Interviewer: A cysteine lies in the cleft of our target, peptide deformylase from a Paracoccaceae bacterium, where this enzyme family holds its catalytic metal. We have a 63-residue minibinder to go with it.

The target: MTVRRILYYPNPALRKEAKLISKITRETRHLARDMLDTMYDAGGIGLAAPQIGVNLQMFTMDCGNEDEPARVFINPTIIDSSEETETAQEGCLSFPEQYVDIERPFHCSVRYRNLVGKIVKESFEGLEARCVQHEIDHLKGKLFIDHVSILQRNILLHNLKKLLAERQVRGPKFQRS

The starting binder: MLEEFLERLRKRAKTPEDRKDFEINRRLIIRRIEWFGLKTDEALRRFFARVEEWLKEGFDFVE

Predicted starting complex, target first:
């Protein structure tokens, strides 16, 4: 079990376009396990590799769907998305305690490789659709703040800066790594 | 003690939408307990305290 350090905005790693994973190796599987450990420890339902400083096209997700355990997405591509949208609140582990409403397609279909290298096409709706779109944005160097007005963004980033300054002075009671 | 904790969370769910969220949260709580192998009362108490903090920050953890 290895919990990796989650990088906070404005770390430049969050803005890089992630590289394709050309071959699924032992290191790839090790990364996937570390990302699952990290996602679960942080209370996240999704985590993208750039958020732990790894510039590769991988994300993990567990939205609590009864029939679907945690999944690993390698080299994911959105192949279809609905005209119908939904506005709902999003957060991000790289923006602690910050939440904002974002409009996204309600349905999308994703093509990806799983950990055994099989190409999978899967359709998502609601929370899962929102999550896969959020995580795929990370792999493109796009962040959820890119979806909001300048006013909302400035308020969010001001609050984030204040929170991070407070943590640096006092620190959380339970330090991670 | 898990059952007692989940019952407290269930009672907070007032609307049908809240009840759907509770079922998702229940599954996510159980999966983390299983994933980390949390077996002692002390480990469970620490974990439940973490869950309470997550819920106070807003539950929708979308990455």
């Amino acid at each position: 079990m290895t919990v990796r350090r989650i990088l906070y905005y404005p770390n430049p790693a969050l803005r890089k376009e992630a590289k394709l994973i050309s071959k699924i190796t032992r290191e790839t599987r090790h990364l996937a396990r570390d990302m699952l450990d990290t996602m679960y420890d942080a209370g996240g339902i999704g985590l993208a590799a750039p958020q732990i400083g790894v510039n590769l096209q991988m994300f993990t997700m567990d939205c609590g769907n009864e029939d679907e355990p945690a999944r690993v997405f390698i080299n994911p591509t959105i192949i279809d998305s609905s005209e119908e949208t939904e506005t709902a609140q999003e957060g991000c582990l790289s923006f602690p305690e910050q939440y904002v409403d974002i409009e996204r397609p309600f349905h999308c279909s994703v093509r990806y490789r799983n950990l055994v290298g099989k190409i999978v096409k899967e359709s998502f709706e609601g929370l899962e659709a929102r999550c896969v779109q959020h995580e795929i944005d990370h792999l493109k160097g796009k962040l959820f703040i890119d979806h909001v007005s300048i006013l909302q963004r400035n308020i969010l980033l001001h609050n984030l800066k204040k929170l991070l300054a407070e943590r640096q002075v006092r620190g959380p009671k339970f330090q991670r790594s | 003690m898990l059952e007692e904790f989940l019952e407290r969370l269930r009672k907070r769910a007032k609307t049908p939408e809240d009840r759907k969220d509770f079922e998702i949260n229940r599954r996510l709580i159980i999966r983390r307990i299983e994933w980390f192998g949390l077996k002692t009362d002390e480990a469970l108490r620490r974990f439940f305290a973490r869950v309470e903090e997550w819920l106070k920050e807003g539950f929708d953890f979308v990455e």

What do the outcomes rest on?

Designer: Structures and outcomes alike are computed, with nothing measured. Each variant is compared with the parent, the best design so far. The binder's second and third helices lie against the target, and its tail reaches that cysteine, C92.

Interviewer: What does R27S do?

Designer: R27, on the binder's second helix, hydrogen-bonds to the target's G64 backbone and rests against E66. The change is predicted to weaken binding. Serine keeps the hydrogen bond but loses E66, probably for lack of reach.

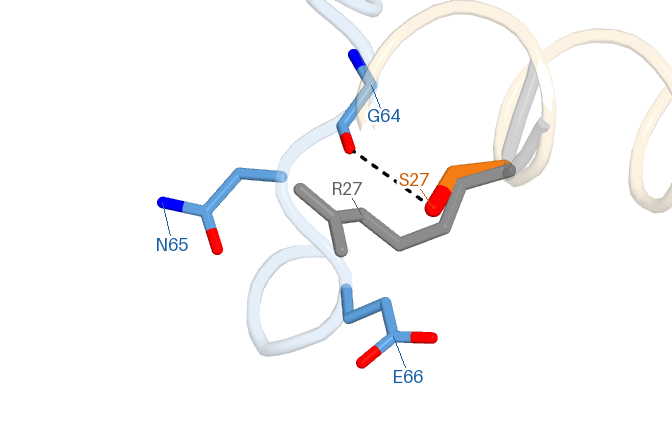
R27S near target G64, N65 and E66, with the old side chain gray, the new one orange and target residues blue. Throughout, dashed lines are the polar contacts of just the one model drawn; a bond that most other predictions lack is treated as absent in the text.

Interviewer: And L28Q+F36L?

Designer: On the same helix, L28 lies against target D62, C63 and G64, while F36 covers M1, Y40 and D41. This variant comes out behind in the prediction. Glutamine hydrogen-bonds to the D62 backbone but leaves C63, and leucine gives up M1. Either loss of packing could be responsible.

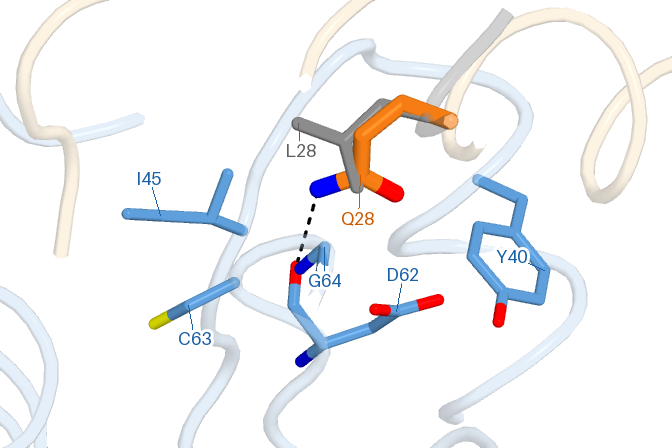
L28Q with target Y40, I45, D62, C63 and G64.

Interviewer: What about F36K+R50H?

Designer: F36 sits on the target's Y40 patch, and R50, on the third helix, hydrogen-bonds to the target's D41 backbone. The pair is predicted to weaken binding sharply. No reliable placement emerges, so there are no contacts to explain it.

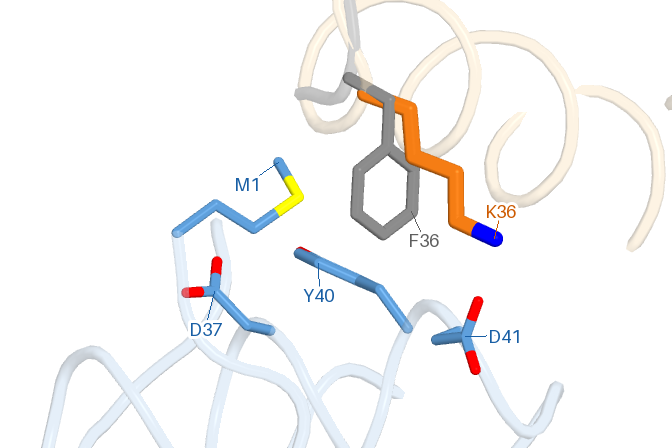
F36K laid onto the parent's pose, with target M1, D37, Y40 and D41.

Interviewer: How does L28Q+W54Y fare?

Designer: L28 touches the target's D62 to G64 stretch, and W54, on the third helix, covers D41, A42 and G43. The variant falls far behind in the prediction, with its docking uncertain. Tyrosine may cover that surface less well than tryptophan, but its effect is not separated from the glutamine's.

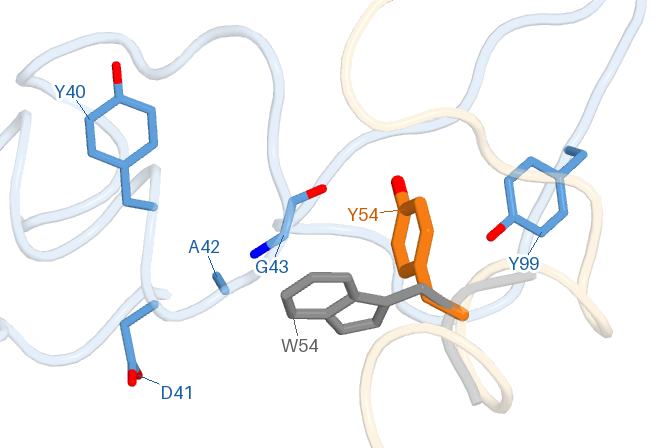
W54Y laid onto the parent's pose, with target Y40, D41, A42, G43 and Y99.

Interviewer: What happens with R32Y?

Designer: From the second helix, R32 hydrogen-bonds to the backbone of target Y40 and G44 and leans on Y40 and G43. Tyrosine is predicted to weaken binding greatly, leaving no dependable pose. A stiff ring probably cannot reproduce arginine's bonds to backbone oxygens.

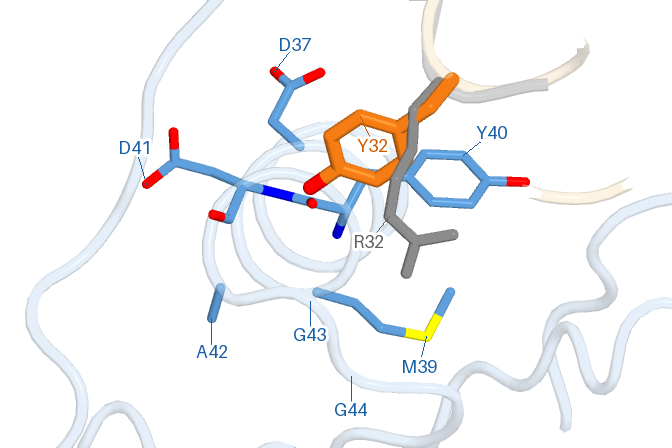
R32Y laid onto the parent's pose, with target D37 and M39 through G44.

Interviewer: And R32A?

Designer: It replaces the same arginine against target Y40, G43 and G44, and it too comes out far behind in the prediction, without a settled pose. Since a small side chain fares as poorly as a large one, the likely cause is losing arginine's own interactions.

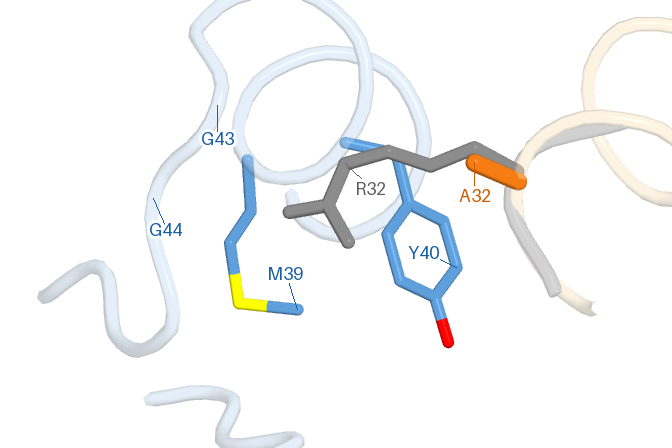
R32A laid onto the parent's pose, with target M39, Y40, G43 and G44.

Interviewer: What does F36L do alone?

Designer: The ring spans target M1, Y40 and D41, and replacing it is predicted to weaken binding. Leucine keeps M1 and Y40 but leaves D41, suggesting that it is too small for the patch. The starting design remains the parent.

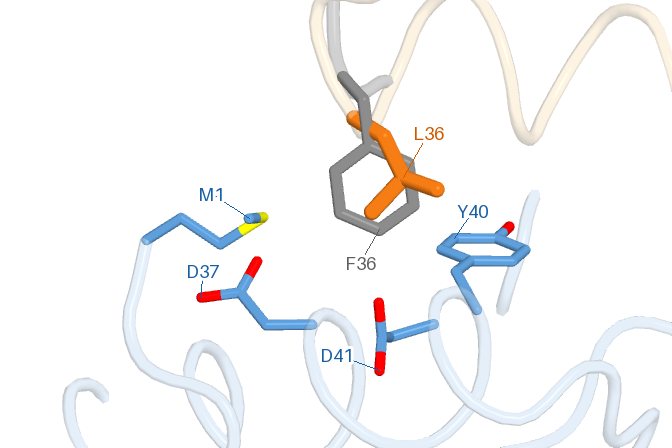
F36L with target M1, D37, Y40 and D41.

Interviewer: How about R31H+D60K?

Designer: R31, on the second helix, forms a salt bridge with target D62 and hydrogen-bonds to the N65 and E68 backbone. D60, in the tail, only grazes target G91 and Y99. The pair comes out ahead in the prediction and becomes the parent. Histidine hydrogen-bonds to D62 and touches P69, while lysine finds no stable partner. Removing a negative charge near an acidic site may help, but neither change can claim the credit.

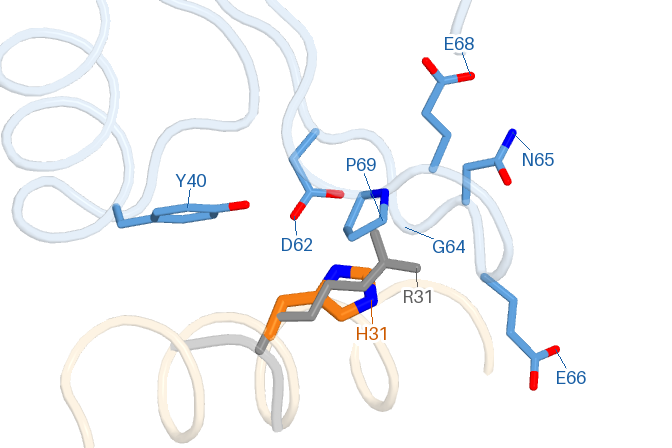
R31H with target Y40, D62, G64, N65, E66, E68 and P69.

Interviewer: What of L28Y?

Designer: In this parent, L28 nestles against target I45 as well as D62, C63 and G64. The prediction puts tyrosine far behind, with no trustworthy placement. The ring is plausibly too bulky for that space.

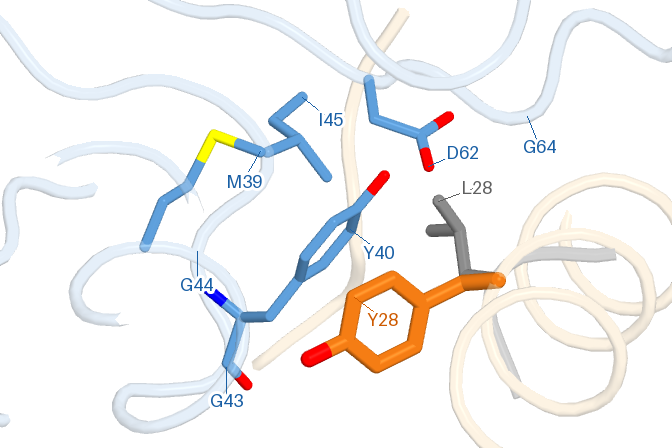
L28Y laid onto the parent's pose, with target M39, Y40, G43, G44, I45, D62 and G64.

Interviewer: And E63L?

Designer: E63 ends the binder's tail and here touches only target H134. Leucine is predicted to strengthen binding and is carried forward. It packs against I45, E90, R130, C131 and H134. A nonpolar side chain probably fills this pocket without the cost of burying a charge.

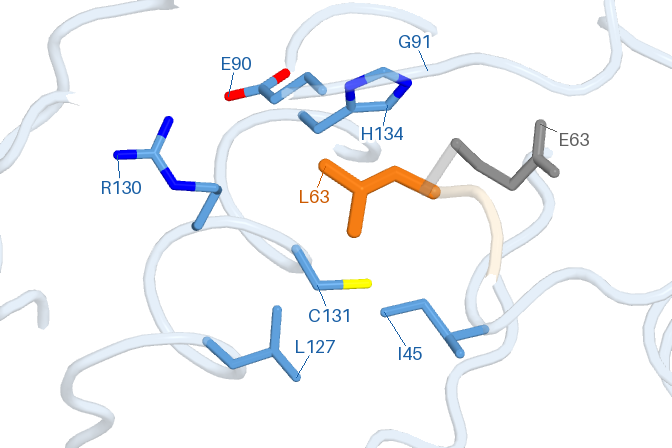
E63L with target I45, E90, G91, L127, R130, C131 and H134.

Interviewer: What does F36L do in this parent?

Designer: F36 now rests on target Y40 and D41. Leucine again comes out behind in the prediction. It trades D41 for M1, and the binder's R32 loses its hydrogen bond to Y40. The broad ring may help seat its neighbors too.

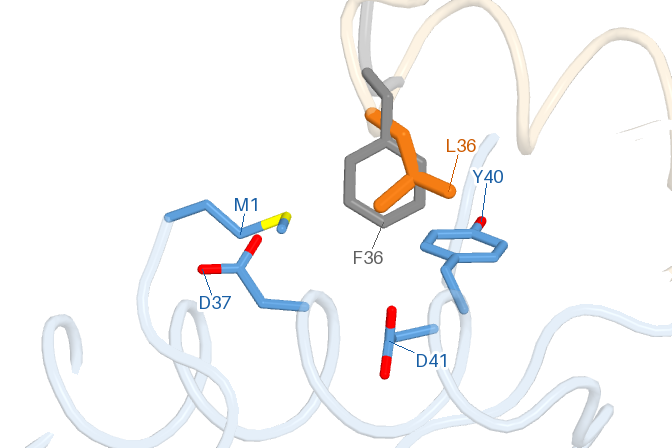
F36L with target M1, D37, Y40 and D41.

Interviewer: How does R27T+R50V compare?

Designer: Both arginines form salt bridges here, R27 with target E66 and R50 with D41. Predicted binding is about unchanged, so the parent stays. Threonine still touches G64 and E66, unlike the earlier serine, and valine meets target K173 and F174. New packing may offset the lost bridges.

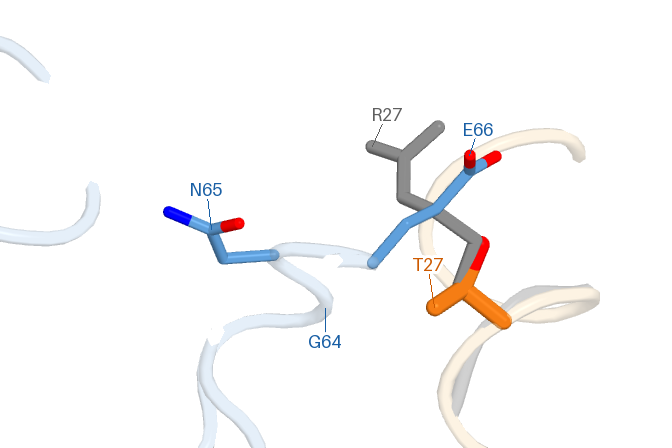
R27T with target G64, N65 and E66.

Interviewer: And K60R?

Designer: K60 has no lasting contact with the target. The variant draws level in the prediction and is not kept. Arginine merely brushes target A88 and Q89, so the same charge with little contact probably changes little.

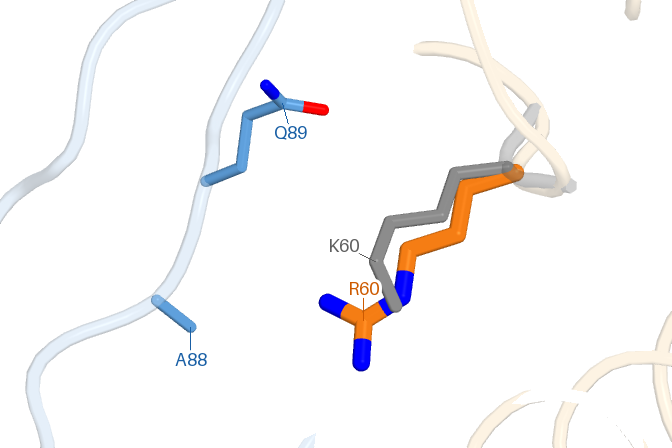
K60R with target A88 and Q89.

Interviewer: What about R26E?

Designer: R26, on the second helix, scarcely reaches target E66. Reversing its charge leaves predicted binding much the same, and the parent stands. Glutamate makes no consistent contact, which suggests this position is peripheral.

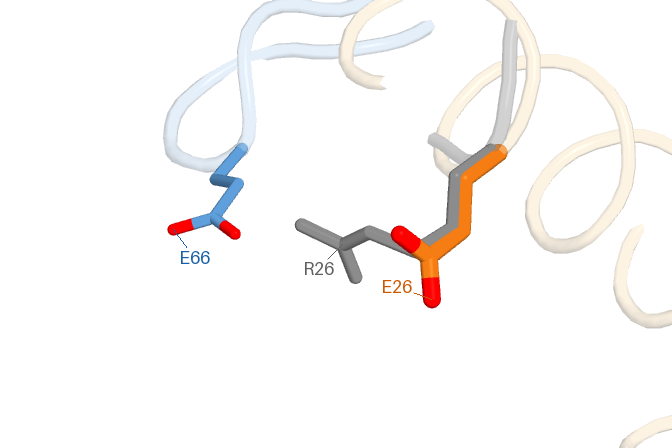
R26E with target E66.

Interviewer: What does H31R do?

Designer: H31 hydrogen-bonds to target D62 and touches G64 and P69. Restoring arginine is predicted to strengthen binding, and this becomes the parent. The D62 salt bridge and the bonds to the N65 and E68 backbone return, so arginine's charge and reach seem to suit this acidic loop. In the tail, K60 now meets target Q89 and Y99, and F61 pairs its backbone with G91. This hints that D60K drove the earlier gain, though it is never tried alone.

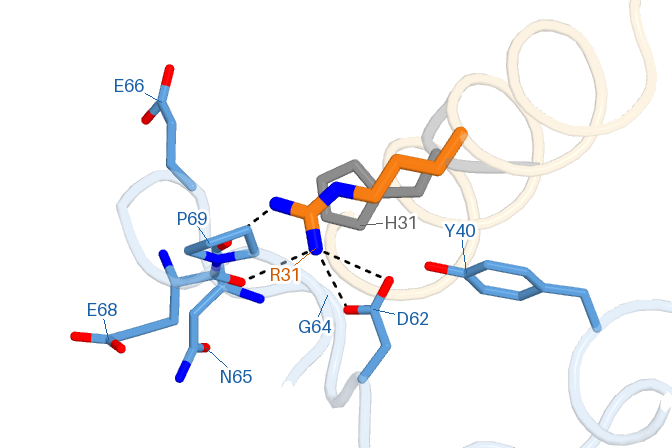
H31R with target Y40, D62, G64, N65, E66, E68 and P69.

Interviewer: How does R32I+L63D fare?

Designer: R32 bonds to the target's Y40 backbone, and L63 fills the pocket by I45 and H134. Together the changes are predicted to weaken binding heavily, and the binder shifts. Isoleucine touches Y40 without the hydrogen bond. Aspartate bonds to target Q51 and the L93 backbone but sits near E135, whose charge likely repels it. Both may contribute.

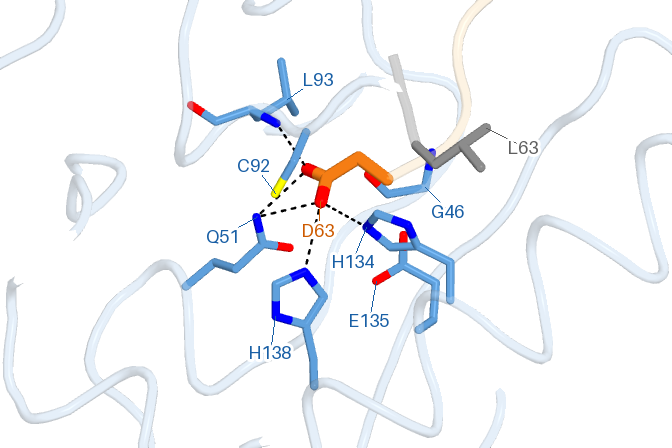
L63D with target G46, Q51, C92, L93, H134, E135 and H138.

Interviewer: And R31Y+L63Q?

Designer: R31 grips the target's D62 loop, while L63 occupies the pocket and pairs its backbone with G91. The variant comes out far behind in the prediction. Tyrosine lies on target Y40 and P69, giving up the salt bridge and backbone bonds. Glutamine keeps most pocket contacts and adds a bond to G91. I suspect the lost arginine, but the pair cannot settle that.

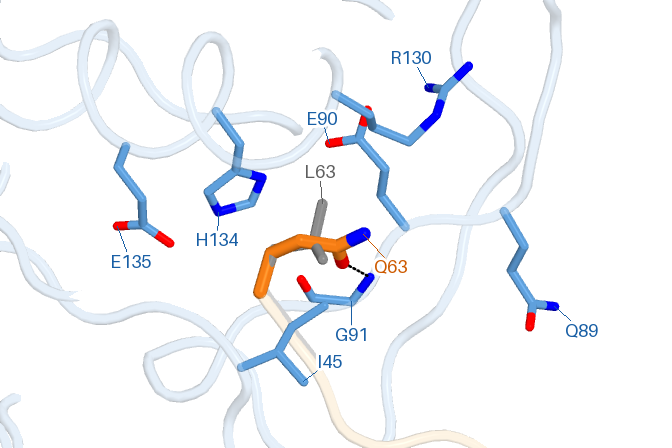
L63Q with target I45, Q89, E90, G91, R130, H134 and E135.

Interviewer: What about R31D+L63Y?

Designer: These replace the same partner of target D62 and the same pocket leucine. A large weakening of binding is predicted. Aspartate puts a negative charge beside D62, while tyrosine stays in the pocket and extends to L127. Repulsion is a plausible cause, leaving tyrosine's own effect unknown.

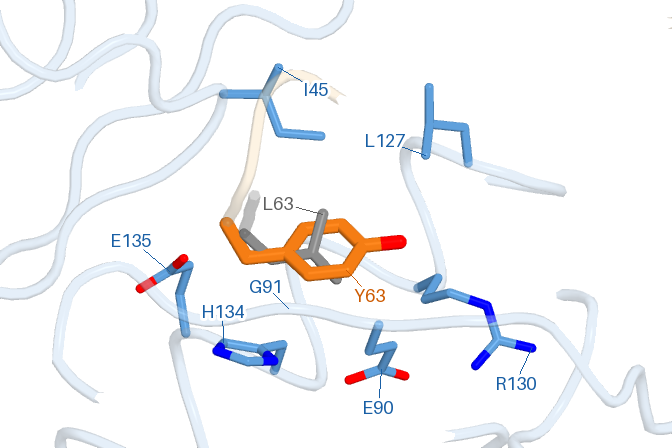
L63Y with target I45, E90, G91, L127, R130, H134 and E135.

Interviewer: Which design is best overall?

Designer: The one carrying D60K+E63L, with R31 restored. It comes out far ahead of the start in the prediction, with a confidently modelled interface.

Its sequence: MLEEFLERLRKRAKTPEDRKDFEINRRLIIRRIEWFGLKTDEALRRFFARVEEWLKEGFKFVL

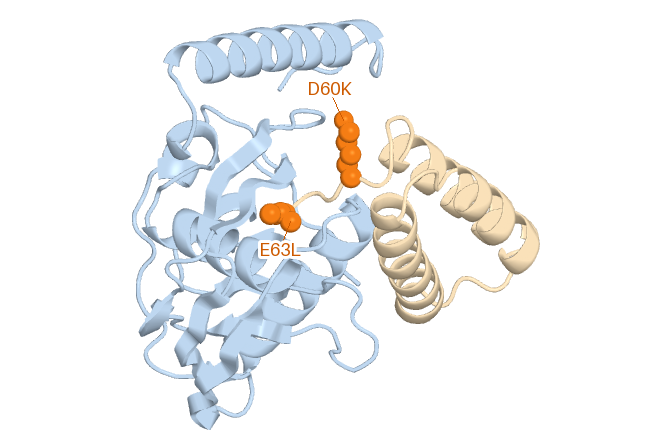
The final complex, with the target pale blue, the binder pale orange and side chains that differ from the start as orange spheres.

Interviewer: So what does this target want from a binder?

Designer: The predictions favor arginine at binder position 31 for the acidic D62 loop, and at 32 for the backbone around target Y40. They favor phenylalanine at 36 over the Y40 patch and compact leucine at 28. Binder W35 and W54 also pack nearby, though neither is changed alone. In the tail, they favor leucine over glutamate at 63, in the pocket by target I45 and H134, with lysine or arginine at 60. Position 26 tolerates a charge reversal, and 27 and 50 tolerate a joint change to threonine and valine.

They argue against replacing R32, shrinking F36, putting serine at 27 or placing a bulky ring at 28. Less certainly, since the evidence comes from paired changes, they also disfavor acidic side chains facing the target's D62 or E135.